The target is a gpW family head-tail joining protein from Rhodopseudomonas.

Target sequence: MANLIVINGVSVDLDEPCAVVAALKRAEMEITLGGGVIAARFEDHEVSWTAANLSRLQDMIADYERKCAAAQGLRTRYAKRLRFVR

Starting minibinder: SNAFDLDYNDKEEIKEFLQGIYDRKGVKALLQAIYVMGRPKDDEEVLKNLMEAFLEIMGIDPKDFDITEEEMEAFYDGKASKFVNAILKKVQ

The two are predicted to dock like this:
Amino acid sequence: MANLIVINGVSVDLDEPCAVVAALKRAEMEITLGGGVIAARFEDHEVSWTAANLSRLQDMIADYERKCAAAQGLRTRYAKRLRFVR
Amino acid sequence: SNAFDLDYNDKEEIKEFLQGIYDRKGVKALLQAIYVMGRPKDDEEVLKNLMEAFLEIMGIDPKDFDITEEEMEAFYDGKASKFVNAILKKVQ
């Protein structure tokens, strides 16, 4: 059963959250670096993002990142300081 | 994730890519790109490699820079603006 959407011209299965993340992150990068409008087309409607509503795309990415981690069996991690000295 | 078709273990490839962003758009866009490229991972190794390249581009001594627990929490929580702005304050 395919639950497909088209993100910026790339067809992805919504039931494959890690693939959704990859496509959405490409869209996020394009908007961040070049601006403009990125569209995702669902079966019956279209969603678009610009610099003005980029936070909505970022929220969607975060949601699918959690779904991707769950699909891979990954556990929640506690944040820790990241040092760059060896 | 290979959303950007980069070898995140190839330090020179990473630096060249990020240098191009910095040259065209400046430090905020560079940090925004690093945020996008580094998420999500089951460890922070990709983010660490990206930030190492960032420090080289900016000329910052690694001994003088860290990412705090609060900043890492923002990164894991998907709080892009909080993460980017916190780092910007530390490097400006």

Every structure and binding effect described here is a computed prediction, and none comes from an experiment.

In what direction, if any, would A33V/R39I/I67Y move predicted binding? Downward, so the starting design remains the parent sequence. In that binder, A33 sits against target M29, R39 forms a salt bridge with target E65, and I67 pairs its backbone with target L82 while packing against L82 and F84. Isoleucine cannot make the salt bridge, and the two larger side chains may crowd their sites. The variant has no reliable pose, and the blame can't be divided.

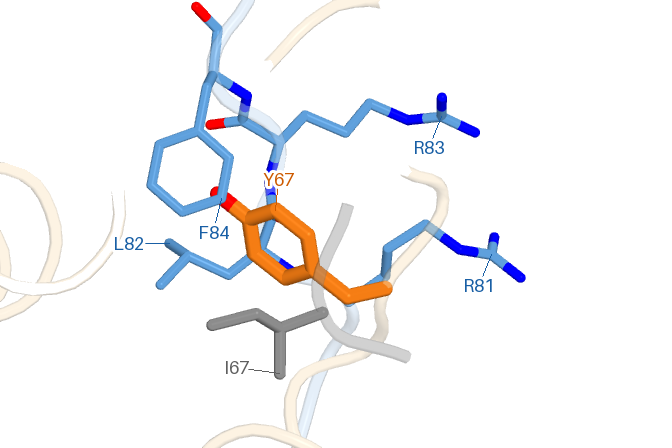
I67Y overlaid on the parent's pose near target R81 to F84, with the old side chain gray, the new one orange and the target's residues blue. These views use one predicted model apiece and draw its polar contacts as dashes; the description keeps to bonds found in a majority of the models.

Would the Y76F variant be predicted to bind less well than the parent sequence? Yes, less well. Y76, in the binder's fourth helix, rests on target A79. Phenylalanine keeps the ring and drops only the hydroxyl, yet the complex can't be modelled with confidence. The packing contact alone doesn't explain this.

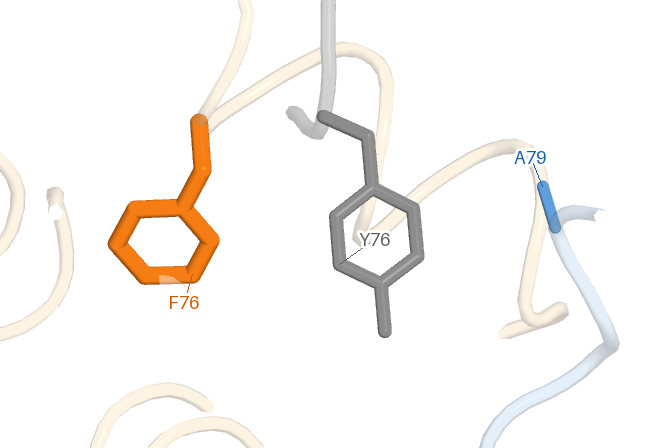
Y76F overlaid on the parent's pose beside target A79.

What is the expected binding outcome of S1E? Probably no change. Neither serine nor glutamate at the binder's N-terminus holds a steady contact with the target. Elsewhere, binder K41 settles against target A69 without evident benefit, and the mutation is not kept.

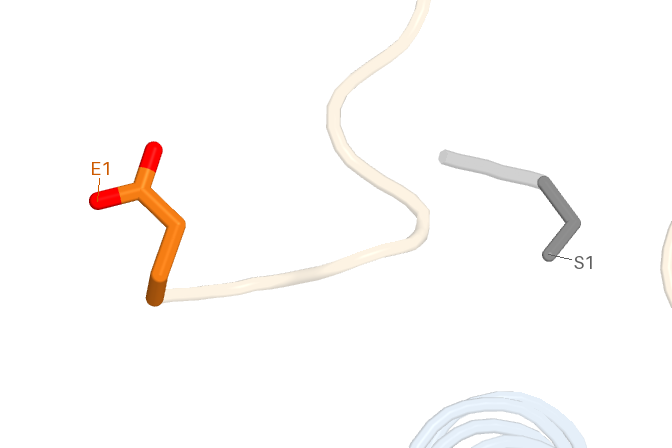
S1E with the old binder overlaid on the new pose and no target residue near enough to draw.

Which way would D66Q move predicted binding? It stays put. The binder's loop residue D66 forms a salt bridge with target R81, whereas neutral glutamine only grazes R81 through F84. Binder Y76 also picks up target Y78, and binder E69 lets go of A79. The salt bridge seems dispensable here, but the parent sequence stands.

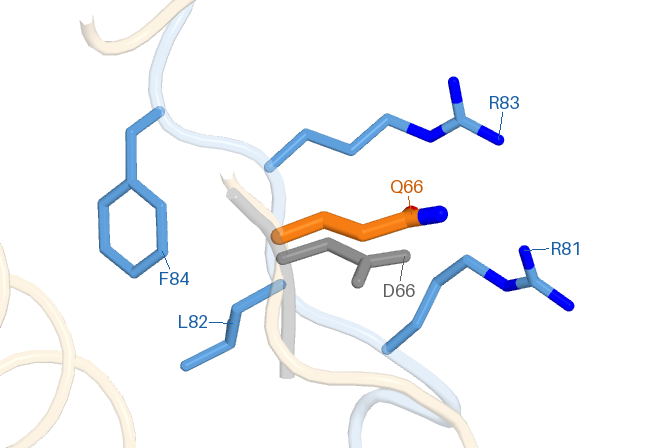
D66Q beside target R81, L82, R83 and F84.

Would N2E/V36R/P62I bind less well than the parent sequence? Yes, the prediction is worse, and no dependable pose emerges. Binder N2 has no lasting contact, but V36, in the second helix, nestles against target K25, E28 and M29, and loop residue P62 touches target F84. A long, charged arginine may suit the valine's site poorly, and losing proline may loosen the loop. Neither idea is tested alone.

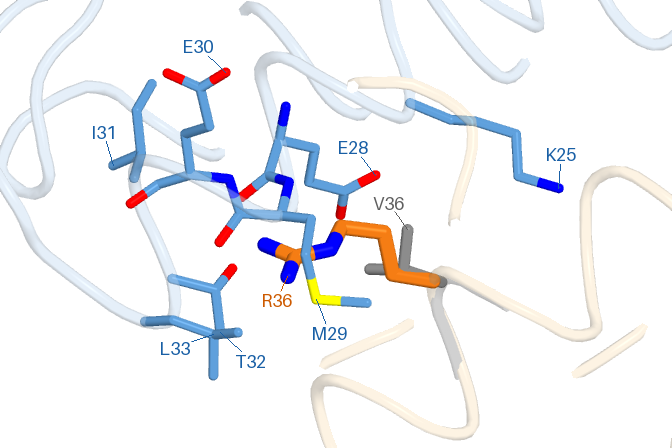
V36R overlaid on the parent's pose near target K25 and E28 to L33.

What should we expect for binding from E52V? Probably little change. E52, in the binder's third helix, lies against target F84. Valine is a plausible neighbor for an aromatic ring, but the variant's pose is too uncertain to say whether it takes over that contact. It is not carried forward.

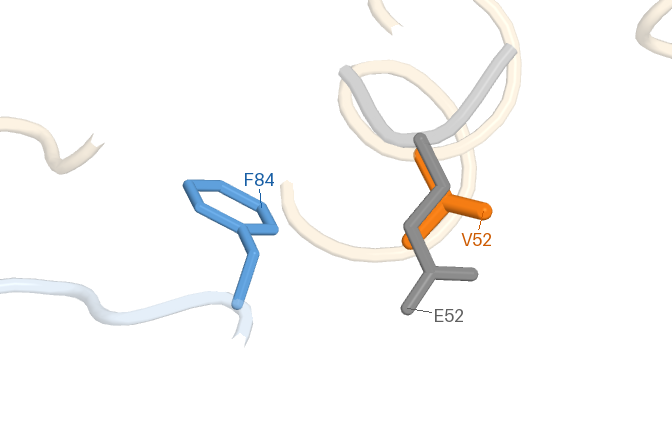
E52V next to target F84.

In what direction would T68V shift predicted binding? Downward. T68, in the loop before the binder's fourth helix, only brushes target R81, and the valine variant has no trustworthy pose. So faint a contact explains little. Threonine often caps the start of a helix with its hydroxyl, so the cost may lie in the binder's own structure.

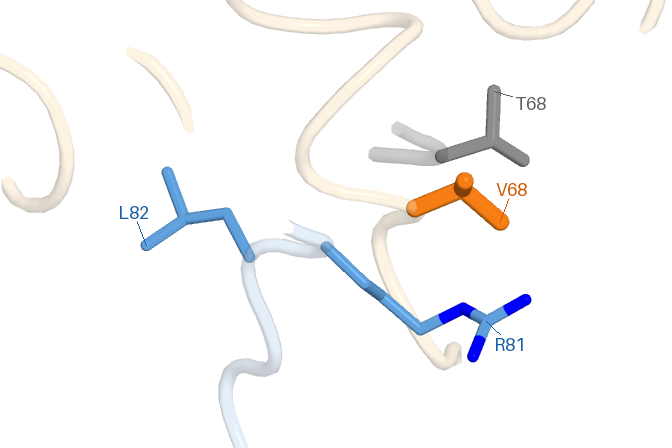
T68V overlaid on the parent's pose near target R81 and L82.

Is D43L/E73R/Y76F expected to bind less well than the parent sequence? Yes, less well. Binder D43 and E73 just skim target R77 and A79, respectively, and the variant can't be placed confidently. Removing two acids and adding an arginine may be unhelpful near this basic stretch of the target. However, Y76F already hurts by itself, so the other two mutations may be harmless.

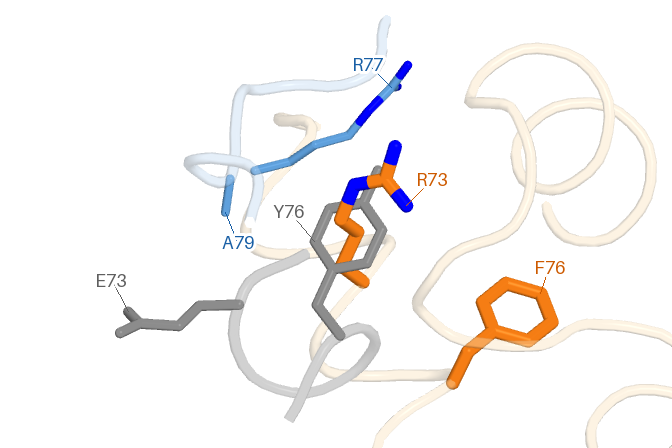
Y76F and E73R overlaid on the parent's pose near target R77 and A79.

What is the expected binding outcome of K25R? Probably improved binding, and this design becomes the parent sequence. The lysine in the binder's first helix hydrogen bonds to the backbone of target L33, while arginine bonds to the backbone of T32. Binder V36 gains packing against T32 and L33, and F4 against E30. In exchange, binder A3, F4 and I21 lose contacts with target R26, K25 and L33, respectively. The gain may reflect this resettling as much as the arginine itself.

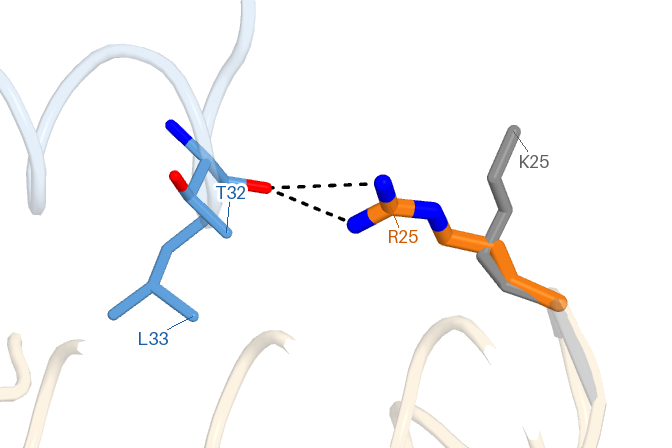
K25R beside target T32 and L33, with the old binder overlaid on the new pose.

Which way would K48R/K63A/D64N move predicted binding? Downward. In the binder's third helix, R48 keeps the lysine's packing on target L82 and F84 and adds a hydrogen bond to the backbone of R83. But A63 gives up the lysine's contact with target V85, and position 64 has no steady contact either way. Farther off, binder F4 loses target R26 and E30, and V36 loses L33. These losses may outweigh the new bond.

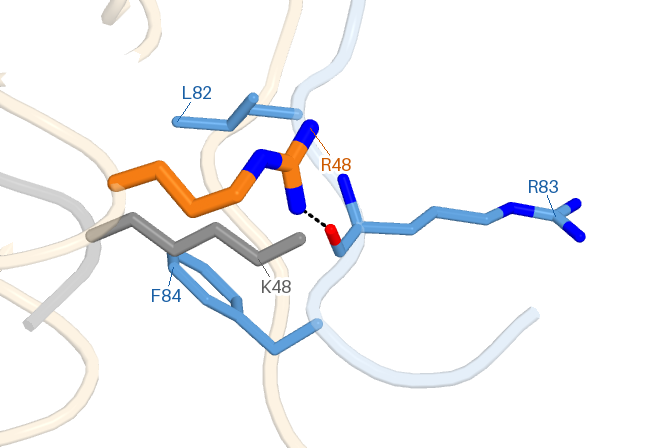
K48R beside target L82, R83 and F84.

Would D42N/K48R/E69D bind less well than the parent sequence? No, it is predicted to bind better, and all three mutations are carried forward. R48 again reaches the backbone of target R83, this time with binder K63 intact. In a binder loop, N42 trades the aspartate's salt bridge with target R77 for a backbone hydrogen bond, and in the fourth helix D69 touches target K80 instead of A79. Binder D66 gains target R83, while L47 loses L82. K48R has now appeared in both a worse design and a better one, so its own contribution is unresolved.

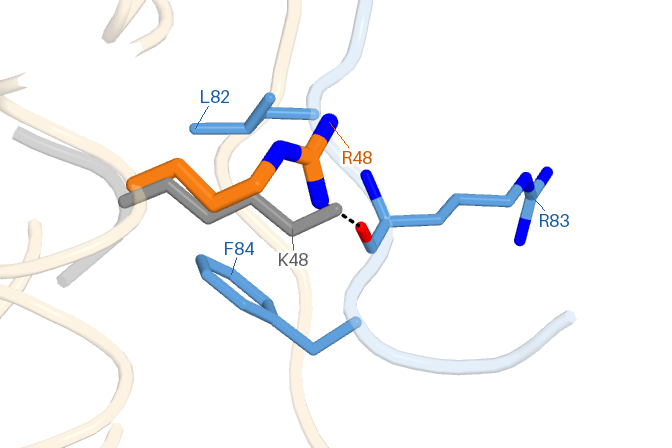
K48R with target L82, R83 and F84.

What is the expected effect of P40F on binding? Probably a large improvement, making this the new parent sequence. P40, in the binder's second helix, touches only target M29. Phenylalanine spreads across K25, R26 and M29, where its ring can lie against the methionine and the nonpolar stems of the basic residues. That broader burial is the likely reason for the gain. Binder A3 also joins in on M29 and L47 regains target L82, though N42 loses its bond to target R77.

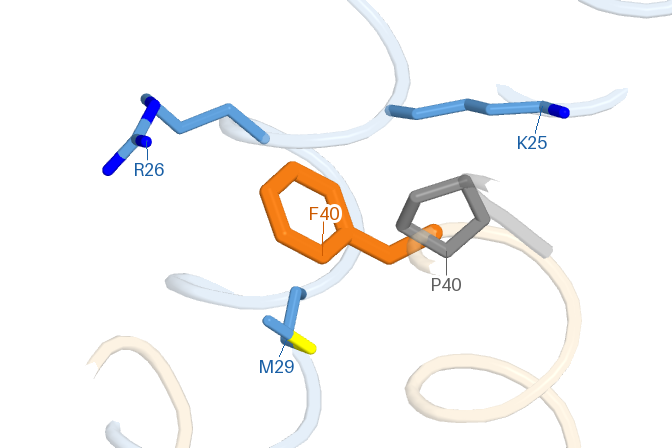
P40F against target K25, R26 and M29.

In what direction, if any, would F65P move predicted binding? Sharply downward, with no credible pose left. Binder F65 is part of the nonpolar cluster around target F84. Proline removes the aromatic ring and constrains the backbone close to where binder I67 pairs with target L82. Either effect could account for the drop.

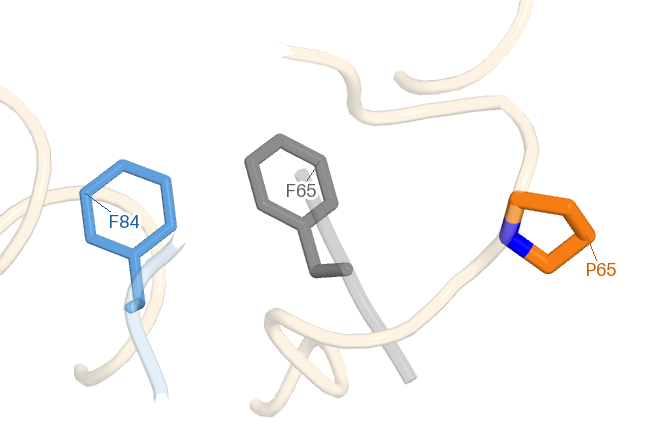
F65P overlaid on the parent's pose beside target F84.

Would E73D be predicted to bind less well than the parent sequence? No, about as well. In the binder's fourth helix, the glutamate hardly reaches target A79, and the aspartate packs against it. The charge is unchanged and the added contact seems to count for little, so E73 stays.

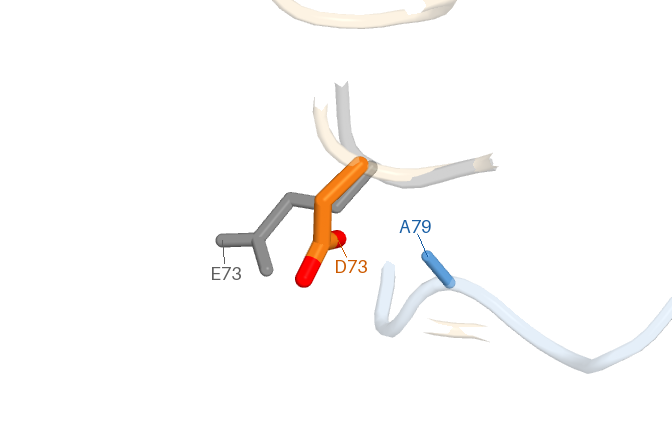
E73D beside target A79.

What is the expected binding outcome of K11E? Probably unchanged binding. K11, in the binder's first helix, sits near the like charge of target R86. Glutamate removes that possible repulsion but forms no stable contact of its own. The clash appears to cost little, and K11 is retained.

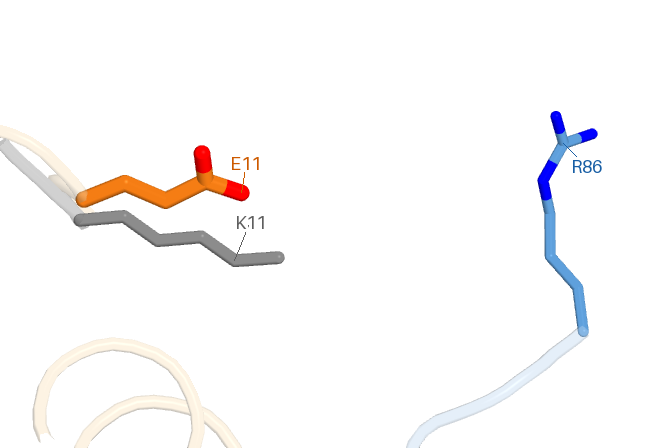
K11E near target R86.

Which way would N42D/R48V/T68I move predicted binding? Steeply downward, and the binder shifts on the target. V48 still touches target F84 but loses the arginine's packing on L82 and its bond to the R83 backbone. Binder I68 loses the threonine's contact with target R81, while position 42 goes from grazing target K25 to a salt bridge with R83. Binder E44 and L47 come off L82, and M51 comes off F84. The grip on the target's tail seems to unravel, though no one mutation can be singled out.

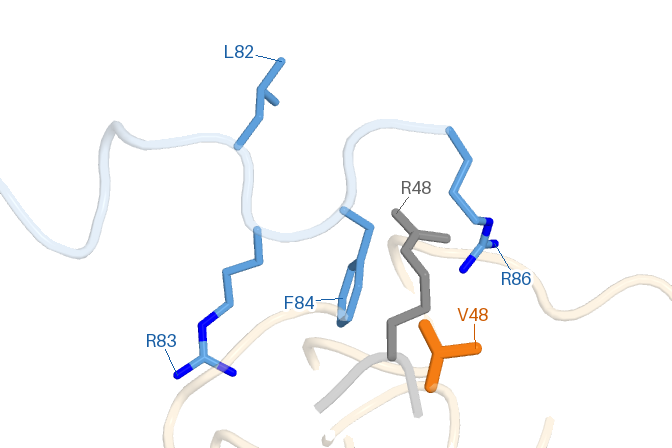
R48V near target L82, R83, F84 and R86.

Would R25K be expected to bind less well than the parent sequence? No, about as well. The binder's restored lysine gives up the hydrogen bond to the backbone of target T32 and only brushes L33. Arginine's earlier advantage therefore seems to depend on the rest of the sequence. The parent sequence keeps R25.

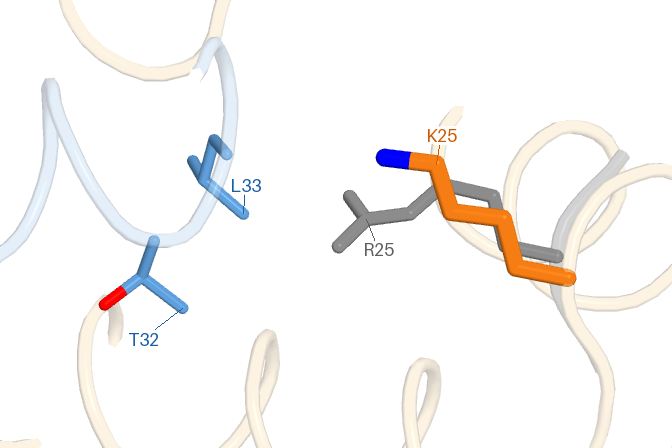
R25K beside target T32 and L33.

The best design overall carries K25R/P40F/D42N/K48R/E69D. It has a confidently modelled interface and is predicted to bind far better than the starting design.

Final sequence: SNAFDLDYNDKEEIKEFLQGIYDRRGVKALLQAIYVMGRFKNDEEVLRNLMEAFLEIMGIDPKDFDITDEEMEAFYDGKASKFVNAILKKVQ

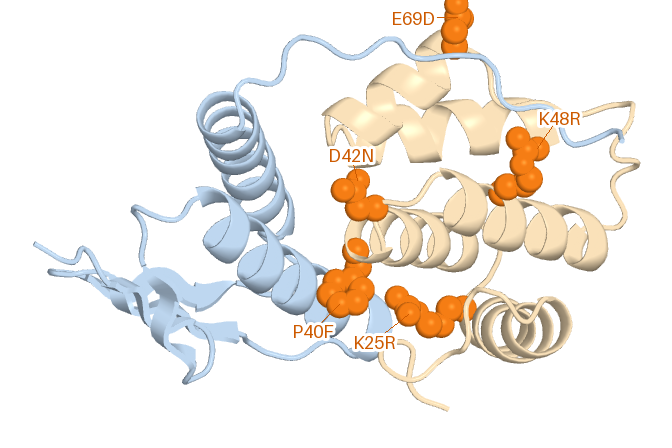
The final complex, with the target pale blue, the binder pale orange and side chains that differ from the start as orange spheres.

The predictions favor a binder that holds two parts of this target. The first is the helix around target M29, covered by binder F4, V36, M37 and F40. An aromatic ring at position 40, spanning target K25, R26 and M29, is the clearest gain from a single mutation. Binder R39 adds a salt bridge to target E65, and either arginine or lysine serves at binder position 25 in the final background.

The second is the target's tail, especially L82 and F84. It is held by nonpolar binder side chains at L47, M51, L55, F65, I67 and M72, and by backbone pairing at I67. The better designs also have a long basic residue at 48, threonine at 68 and tyrosine at 76.

The predictions argue against proline at 65, phenylalanine at 76 and valine at 68, and, less directly, against shortening residue 48 or putting arginine at 36. Changing the charge at binder positions 1, 11, 52 or 66 makes little predicted difference, which suggests that close packing matters more here than charge at the edges.